Client: The site I want to bind mixes acidic side chains, exposed backbone and patches of hydrophobic surface. How does a small binder satisfy them all? The target is a BlaI/MecI/CopY family transcriptional regulator from Bacillota.

Target sequence: MEKMTDVELQIMDCIWSIGTDVSPSQVLTLLNECFQRGWTLQTLSTYMLRMAGKGYLTYQRKGRVSVYHPLITKDAYFEQTAVDYSKIWGKGVLKRMAAALIKENELSKDDIQDLKDYLDEFDSMGH

Starting nanobody: EVQLVESGGGVVQPGGSLRLSCVASRINLRRYDMAWYRQTPGNQRDWLATINRDGNIFYADSVKGRFTVSRDNAKNTVYLQMNSLRPEDTALYYCRDNNRGYWGQGTLVTVSS

In silico complex, binder last:
């Protein structure tokens, strides 16, 4: 999958925060609140239509507005990104990323415990 | 696999309050972004609110100031506190796992005199 640009990822993050059945006006509200963009609805709608052409979204007309649906989930996108990085940096990439974040105080004790719990749950599910 | 069960719906007078619950099974809610929607017959589901796994909260303009979303990770539950209810809030209310796309079955809220 082609990587999203920073702008596309900001738009997709707003779409993923809403979920599905997404209108450009809802996205505009979140985009302005979260990323301080001064876009018009027309500018955003143009981006979203282009993103549909790239396969990130599908849409249908509902009267005078378009309703969009993401074609990839947030988790699926980031999981594929992690897999792509592991092909470049090897399977040790997770340990190296965790170590770097700990060194920079970007992981709390609660974050570390949550990761441990997640891994334990995965093992208990027969993986 | 994942099961989301909403509860707390019922009949309430205008101006009243209700608290909806969404209990999850087979996932740890702390790791997922959860949303509330509502739907009236013949219409699209309307997004109401999202609570992200990192604690960020977003509301649709139509409910901002009246509805509050929260989560209790120990009970694996997301809540929607609905205050100052209006007849227009009558709908079937759903919770959704926004990361994987799972929906609950819904709980009915009726606001009438």
């Amino acid at each position: 999958m082609e990587k999203m640009t920073d702008v596309e990822l900001q738009i997709m993050d707003c779409i993923w925060s809403i979920g599905t059945d997404v209108s450009p006006s809802q996205v505009l509200t979140l985009l302005n609140e979260c990323f301080q963009r001064g876009w018009t609805l027309q500018t955003l709608s143009t981006y979203m239509l282009r993103m549909a052409g790239k396969g990130y979204l599908t849409y249908q007309r509902k009267g005078r507005v378009s309703v969009y649906h993401p074609l990839i989930t947030k988790d699926a996108y980031f999981e594929q990104t992690a897999v792509d990085y592991s092909k470049i940096w090897g399977k040790g990439v997770l340990k190296r990323m965790a170590a770097a974040l700990i060194k920079e105080n970007e992981l709390s004790k609660d974050d570390i415990q949550d990761l441990k719990d997640y891994l334990d749950e995965f093992d208990s599910m027969g993986h | 696999e994942v099961q989301l069960v909403e509860s707390g719906g019922g009949v309430v007078q205008p101006g009243g309050s209700l608290r909806l619950s969404c209990v999850a099974s087979r996932i740890n809610l702390r790791r997922y972004d959860m949303a509330w929607y509502r739907q009236t017959p013949g219409n699209q589901r309307d997004w109401l609110a999202t609570i992200n796994r990192d604690g960020n909260i977003f509301y649709a303009d139509s409910v901002k100031g009246r509805f509050t979303v929260s989560r209790d990770n120990a009970k694996n539950t997301v809540y929607l506190q609905m205050n100052s209810l209006r007849p227009e809030d009558t709908a079937l209310y759903y919770c959704r796992d926004n990361n994987r796309g799972y929906w609950g079955q819904g709980t009915l809220v009726t606001v009438s005199s």

Consultant: It has to match charge, hydrogen bonding and shape together. The structures and binding effects I describe may be plausible, but they are computed, not measured. Numbering runs sequentially along each chain, with no antibody scheme. Substitutions are always in the binder, and each variant is compared with the working design, the best so far.

Client: Take arginine in place of Tyr32 in CDR1 and tyrosine in place of Arg96 in CDR3. Tyr32 has no steady contact, while Arg96 rests on target Thr20. Is binding up, down or flat?

Consultant: Down, by prediction. The variant has no reliable pose, so I cannot tell which substitution is responsible. The starting design stays.

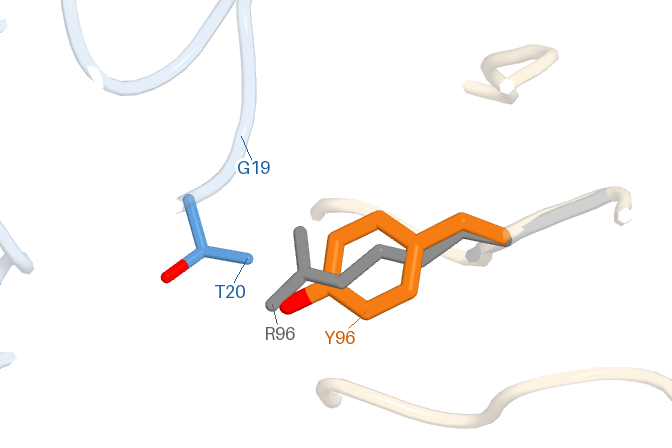
Tyrosine in place of Arg96, overlaid on the earlier pose near Gly19 and Thr20, with the old side chain gray, the new one orange and target residues blue. Here and below, any dashes link polar atoms that lie close in one sampled model; the discussion ignores those that don't recur across predictions.

Client: CDR1's Arg31 forms salt bridges with target Asp114 and Glu121 and lies against Tyr118. CDR3's Asn99 hydrogen-bonds to and packs against target Asp75. Do asparagine in place of Arg31 and arginine in place of Asn99 strengthen binding?

Consultant: No, predicted binding gets much weaker, and the placement is uncertain. Asparagine may be too short to reach those acids, and arginine too bulky beside Asp75.

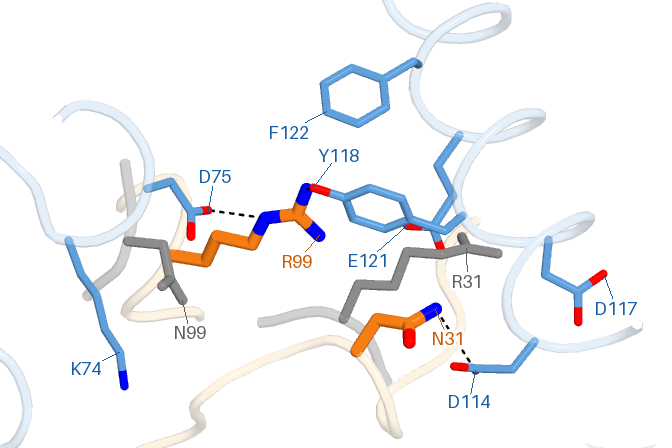
Asparagine at 31 and arginine at 99, with target Asp75, Asp114, Tyr118 and Glu121.

Client: Phe58 in CDR2 lies against target Ser17, Leu30 and Cys34. What does glutamate in its place do to binding?

Consultant: It weakens predicted binding sharply, leaving no trustworthy pose. This largely nonpolar patch probably cannot repay the cost of stripping water from a carboxylate.

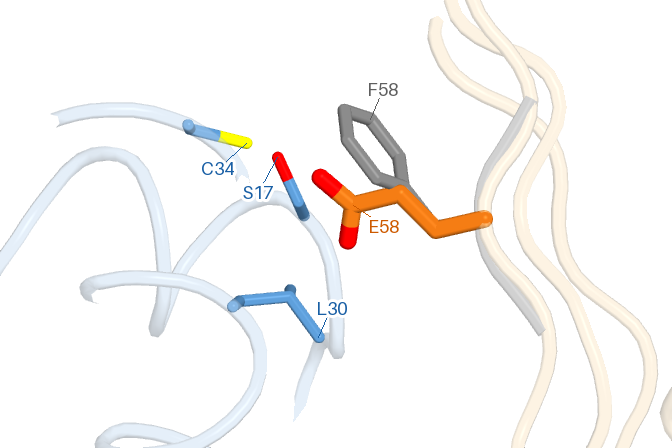
Glutamate in place of Phe58, overlaid on the earlier pose by target Ser17, Leu30 and Cys34.

Client: In CDR1, Arg26 has no steady partner and Asp33 grazes target Lys74. What do tyrosine in place of Arg26 and asparagine in place of Asp33 do to the strength of the complex?

Consultant: They weaken it greatly in the prediction, and its geometry is unresolved. Losing a negative charge near Lys74 could matter, though the tyrosine may share the blame.

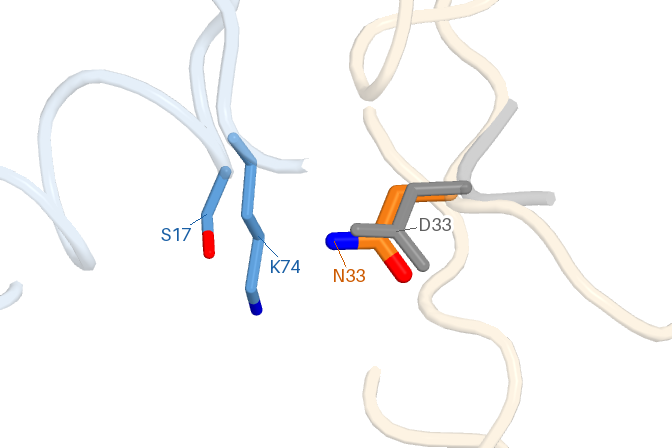
Asparagine in place of Asp33, with target Ser17 and Lys74.

Client: Consider phenylalanine in place of Arg31, the partner of two target acids, and valine in place of Ala35, which brushes target Ile18. Is binding increased, decreased or unchanged?

Consultant: Decreased, as modelled. Phe31 keeps the contact with Tyr118 but loses both salt bridges, while Val35 only skims target Ser17 and Ile18. Binder Arg45 gains a salt bridge to target Asp21, and binder Asn98 loses its bond to the Ile18 backbone. A ring with no polar group probably serves the acids poorly.

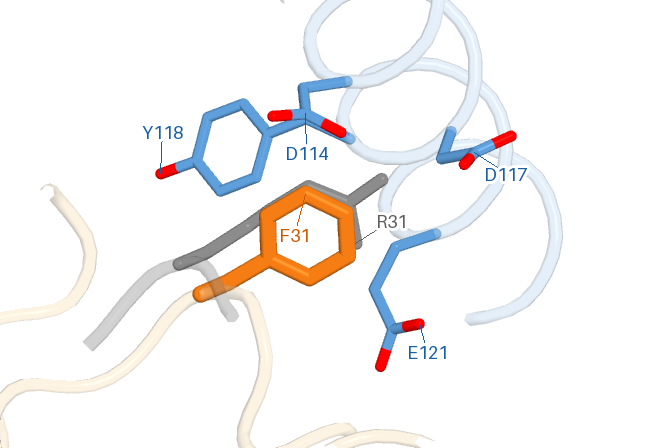
Phenylalanine in place of Arg31, with target Asp114, Tyr118 and Glu121.

Client: Now leucine in place of Asn28, a CDR1 residue just reaching target Glu121, and histidine in place of the salt-bridging Arg31. Up, down or flat?

Consultant: Predicted binding is down, with no dependable pose. Histidine is short and mostly neutral, so it may be a poor stand-in here.

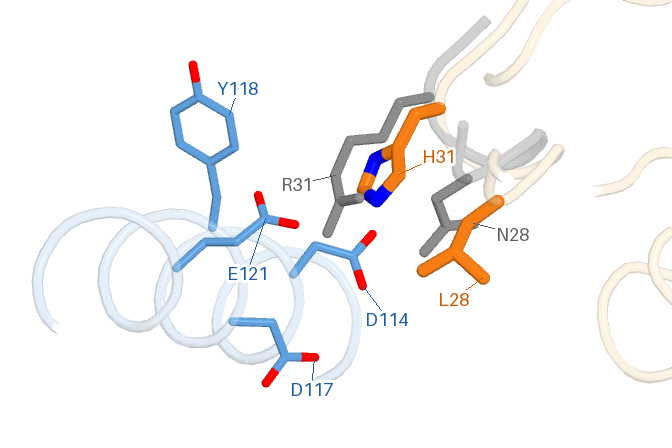
Histidine at 31 and leucine at 28, with target Asp114, Tyr118 and Glu121.

Client: Asn98 in CDR3 hydrogen-bonds to the backbone of target Ser17 and Ile18. Does phenylalanine in its place strengthen binding?

Consultant: No, binding is expected to get far weaker, and no clear pose emerges. Phenylalanine's side chain cannot make those bonds and probably crowds the backbone.

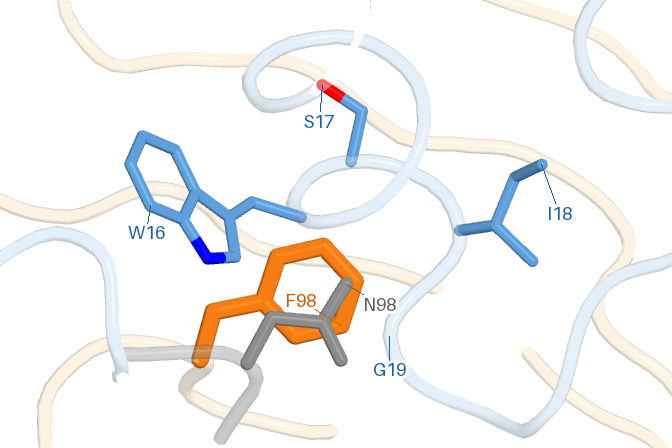
Phenylalanine in place of Asn98, with target Trp16 through Gly19.

Client: What do leucine in place of Asn28 and phenylalanine in place of Arg31 do to binding? Both old residues face target Glu121, and Arg31 also engages Asp114 and Tyr118.

Consultant: They weaken computed binding severely. The placement is doubtful, but two hydrophobic groups facing acids are a plausible mismatch.

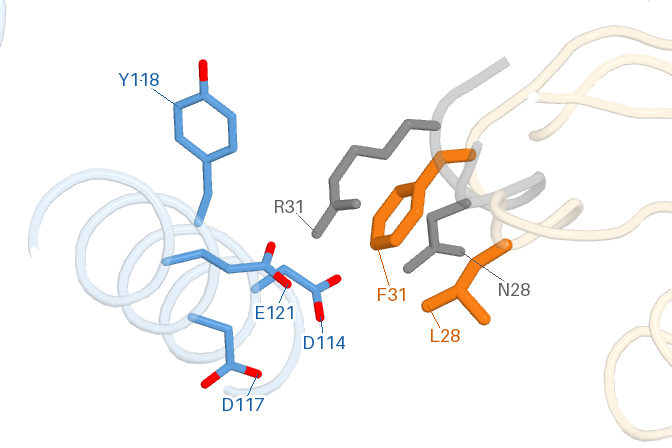
Phenylalanine at 31 and leucine at 28, with target Asp114, Tyr118 and Glu121.

Client: What does glutamate in place of Arg26, which has no regular partner, do to the strength of the complex?

Consultant: Nothing notable is predicted. Glu26 finds no partner either, so the position probably lies too far out for its charge to matter. We still keep the starting design.

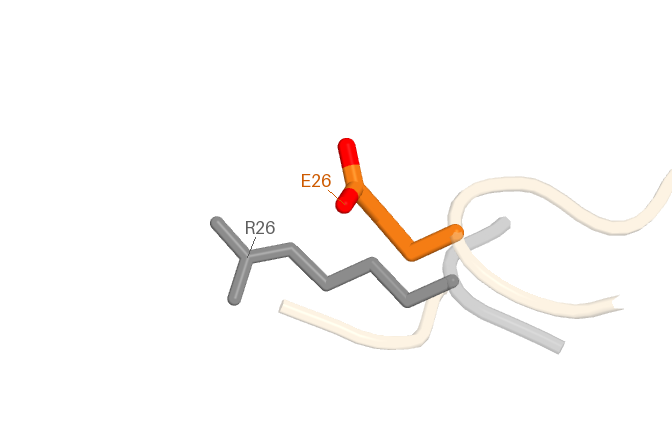
Glutamate in place of Arg26, with no target residue close enough to draw.

Client: Classify tyrosine in place of Asn28 with proline in place of Arg30. Asn28 grazes target Glu121, and Arg30, also in CDR1, packs and forms a salt bridge with target Asp114.

Consultant: Predicted binding is decreased. Tyr28 only brushes Asp114 and Pro30 has no lasting contact, although binder Arg45 pairs with target Asp21. The lost Arg30 bridge is a likely cost, and proline may also constrain the loop.

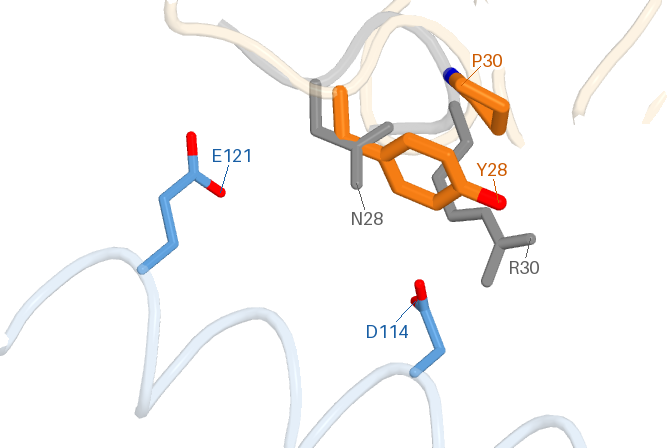
Proline at 30 and tyrosine at 28, with target Asp114 and Glu121.

Client: Thr50 in CDR2 sits against target Ser17 and bonds to its backbone, while Asn99 bonds to target Asp75. With tyrosine in place of Thr50 and serine in place of Asn99, is binding up, down or flat?

Consultant: Far down in the prediction, with no settled pose. Tyrosine may overfill threonine's space, and serine may fall short of Asp75.

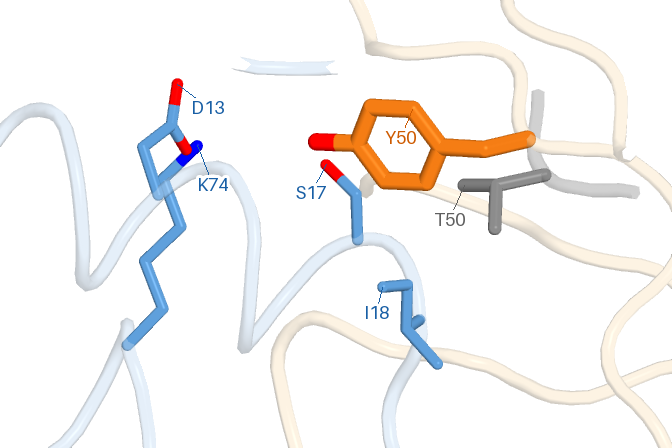
Tyrosine in place of Thr50, with target Asp13, Ser17, Ile18 and Lys74.

Client: CDR2's Arg53 forms a salt bridge with target Asp75, and Arg96 leans on target Thr20. Do glycine in place of Arg53 and tryptophan in place of Arg96 strengthen binding?

Consultant: No, modelled binding gets much weaker, and the arrangement is uncertain. Tryptophan may fit badly against the target's loop, or glycine may loosen CDR2.

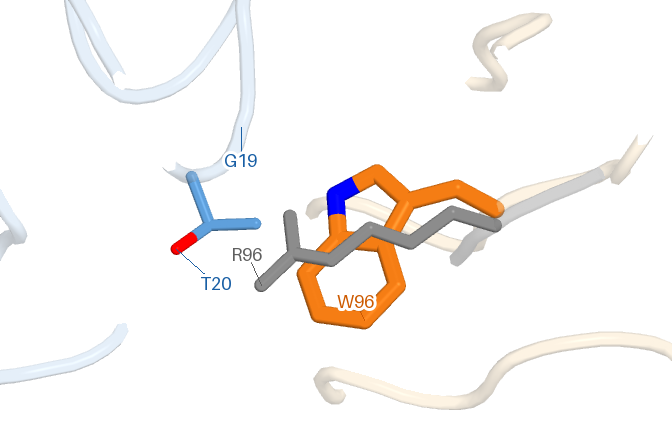
Tryptophan in place of Arg96, with target Gly19 and Thr20.

Client: What do phenylalanine in place of Tyr32, which lacks a steady contact, and lysine in place of Arg96, beside target Thr20, do to binding?

Consultant: They weaken predicted binding greatly, and no convincing pose remains. The old contacts hardly explain this. Arginine's flat guanidinium group may matter beyond its charge, but it is never changed alone.

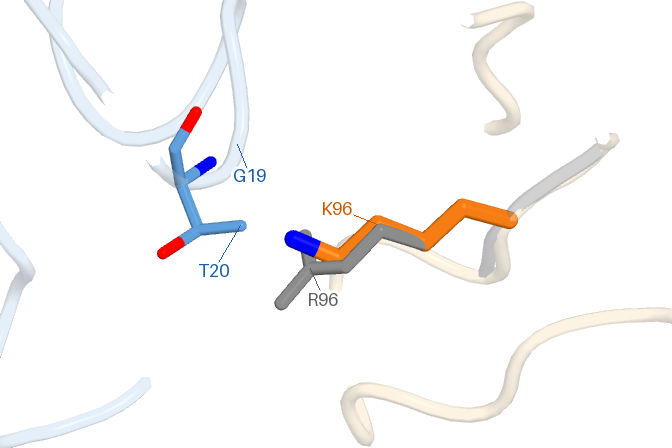
Lysine in place of Arg96, overlaid on the earlier pose by target Gly19 and Thr20.

Client: Try tyrosine in place of the unpartnered Arg26 and leucine in place of Asn99, which bonds to target Asp75. What happens to the strength of the complex?

Consultant: It is predicted to weaken markedly, with no reliable placement. Leucine's side chain cannot donate a hydrogen bond, which makes it a suspect, though tyrosine at 26 also appears in an earlier large loss.

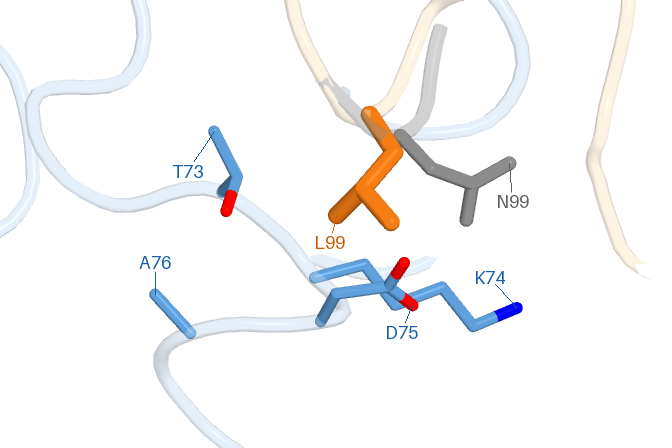
Leucine in place of Asn99, overlaid on the earlier pose by target Thr73 through Ala76.

Client: Classify threonine in place of Arg53, which pairs with target Asp75, together with serine in place of Asp54, which has no steady contact.

Consultant: Predicted binding is increased, and this becomes the working design. Neither new residue holds the target. Instead, binder Asn28 bonds to target Asp114, while Arg30 packs against target Asp110 and pairs with Asp111. Binder Tyr37 and Asn98 lose backbone bonds to target Thr20 and Ile18, respectively, and Arg96 leaves Thr20. The binder may settle differently, but the local contacts do not explain the gain.

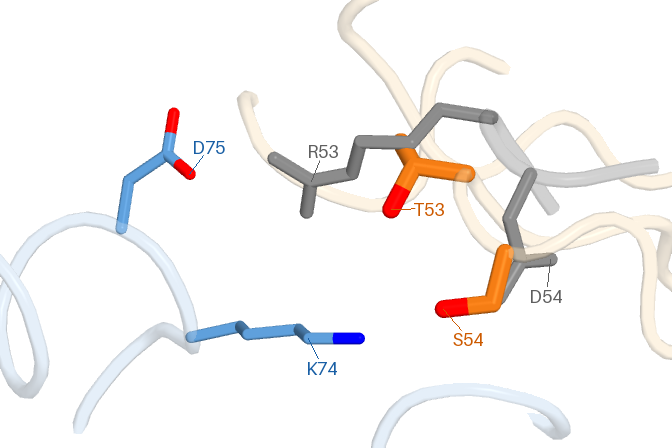
Threonine at 53 and serine at 54, with target Lys74 and Asp75.

Client: Arg31 still pairs with target Asp114 and Glu121 and touches Tyr118, while CDR2's Asn56 has no steady partner. With tyrosine in place of Arg31 and isoleucine in place of Asn56, is binding up, down or flat?

Consultant: Up, by prediction, so both are carried forward. Tyr31 packs against Asp114 and hydrogen-bonds to it, which phenylalanine cannot do. Ile56 covers target Cys34 and Phe35, and binder Phe58 also reaches Phe35. Arg30 trades packing on Asp114 for a salt bridge, and Tyr37 slips off Thr20. Either the hydroxyl or the wider hydrophobic contact could account for the gain.

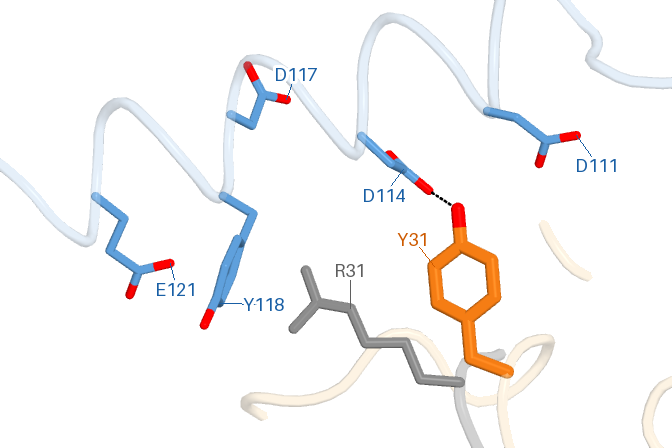
Tyrosine in place of Arg31, with target Asp111, Asp114, Tyr118 and Glu121.

Client: Arg30 now bonds to the backbone of target Asp110 and pairs with Asp111 and Asp114, and Thr50 still holds target Ser17. Do asparagine in place of Arg30 and histidine in place of Thr50 strengthen binding?

Consultant: No, computed binding gets far weaker, and the pose is in doubt. Asparagine cannot form those salt bridges, and a ring at 50 may again be too large.

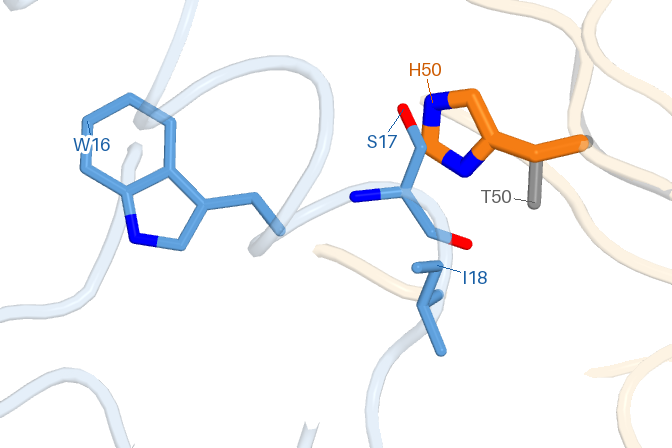
Histidine in place of Thr50, overlaid on the earlier pose by target Trp16, Ser17 and Ile18.

Client: Asn28 now just touches target Asp114, and Phe58 covers target Cys14, Ser17, Leu30, Cys34 and Phe35. What does leucine in place of each do to binding?

Consultant: It weakens predicted binding greatly. Leu28 packs against Asp114, while Leu58 loses Cys14 and Phe35. Binder Arg30 and Tyr31 also lose their hydrogen bonds to the Asp110 backbone and Asp114, respectively. Leucine probably underfills the hydrophobic patch and may disturb the polar one.

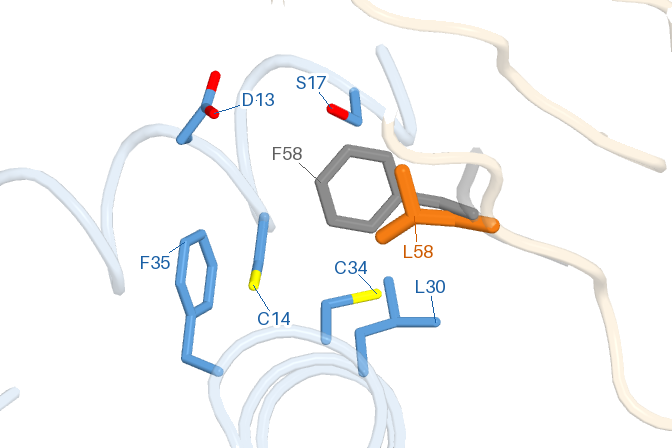
Leucine in place of Phe58, with target Cys14, Ser17, Leu30, Cys34 and Phe35.

Client: Asn52 in CDR2 hydrogen-bonds to target Asp13. What does lysine in its place do to the strength of the complex?

Consultant: It strengthens it in the prediction, and we keep it. Lys52 forms a salt bridge with Asp13 and bonds to target Ser17, apparently outweighing the like charge of target Lys74 nearby. Binder Tyr37 regains Thr20, Arg96 meets target Gly19, and Asn99 bonds backbone to backbone with Lys74. Ile56 and Phe58 lose Phe35, and binder Trp47 loses target Leu30.

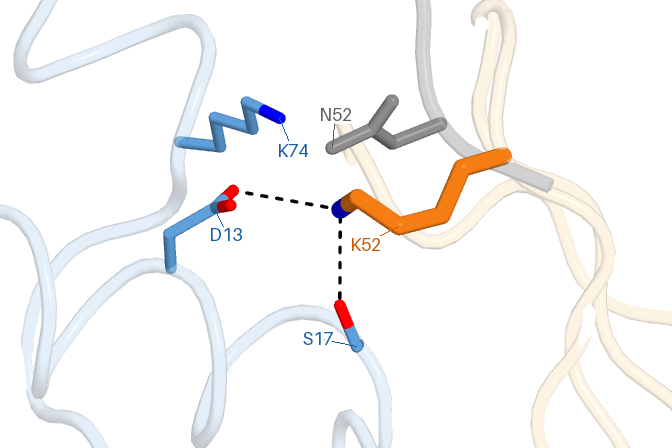
Lysine in place of Asn52, with target Asp13, Ser17 and Lys74.

Client: Which design is best overall, and what does this target want?

Consultant: That variant is best, carrying Tyr31, Lys52, Thr53, Ser54 and Ile56. It is predicted to bind far better than the start, with a confidently modelled interface.

Final sequence: EVQLVESGGGVVQPGGSLRLSCVASRINLRYYDMAWYRQTPGNQRDWLATIKTSGIIFYADSVKGRFTVSRDNAKNTVYLQMNSLRPEDTALYYCRDNNRGYWGQGTLVTVSS

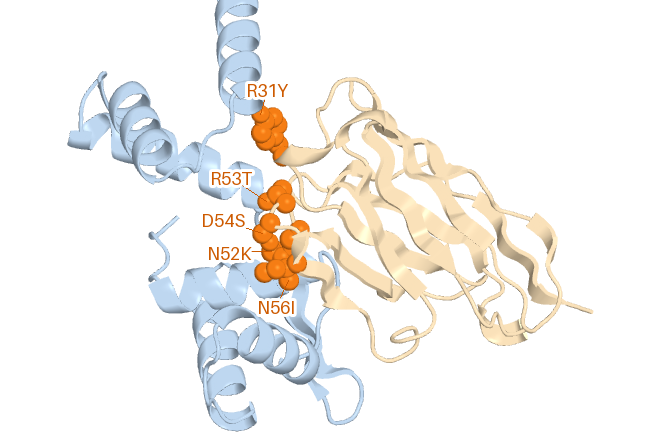
The final complex, with the target pale blue, the binder pale orange and side chains that differ from the start as orange spheres.

Consultant: The predictions favor positive charges and hydrogen-bond donors facing the target's acids: binder Arg30, Tyr31 and Asn28 at the Asp110, Asp111 and Asp114 cluster, Lys52 at Asp13, and Asn99 at Asp75. Target Lys74 pairs with binder Asp33.

The target backbone from Trp16 to Gly19 suits polar partners, namely compact Thr50 and Asn98, plus Arg96 and framework Tyr37. Target Leu30 and Cys34 favor an aromatic ring at binder position 58, while framework Trp47 and Trp103 cover target Ile18 and Thr20.

The predictions argue against a negative charge at 58 or a bulky hydrophobe at 98. Less certainly, because they come from paired substitutions, they disfavor rings at 50, replacing Arg30 or Arg96, and purely hydrophobic side chains facing the acids.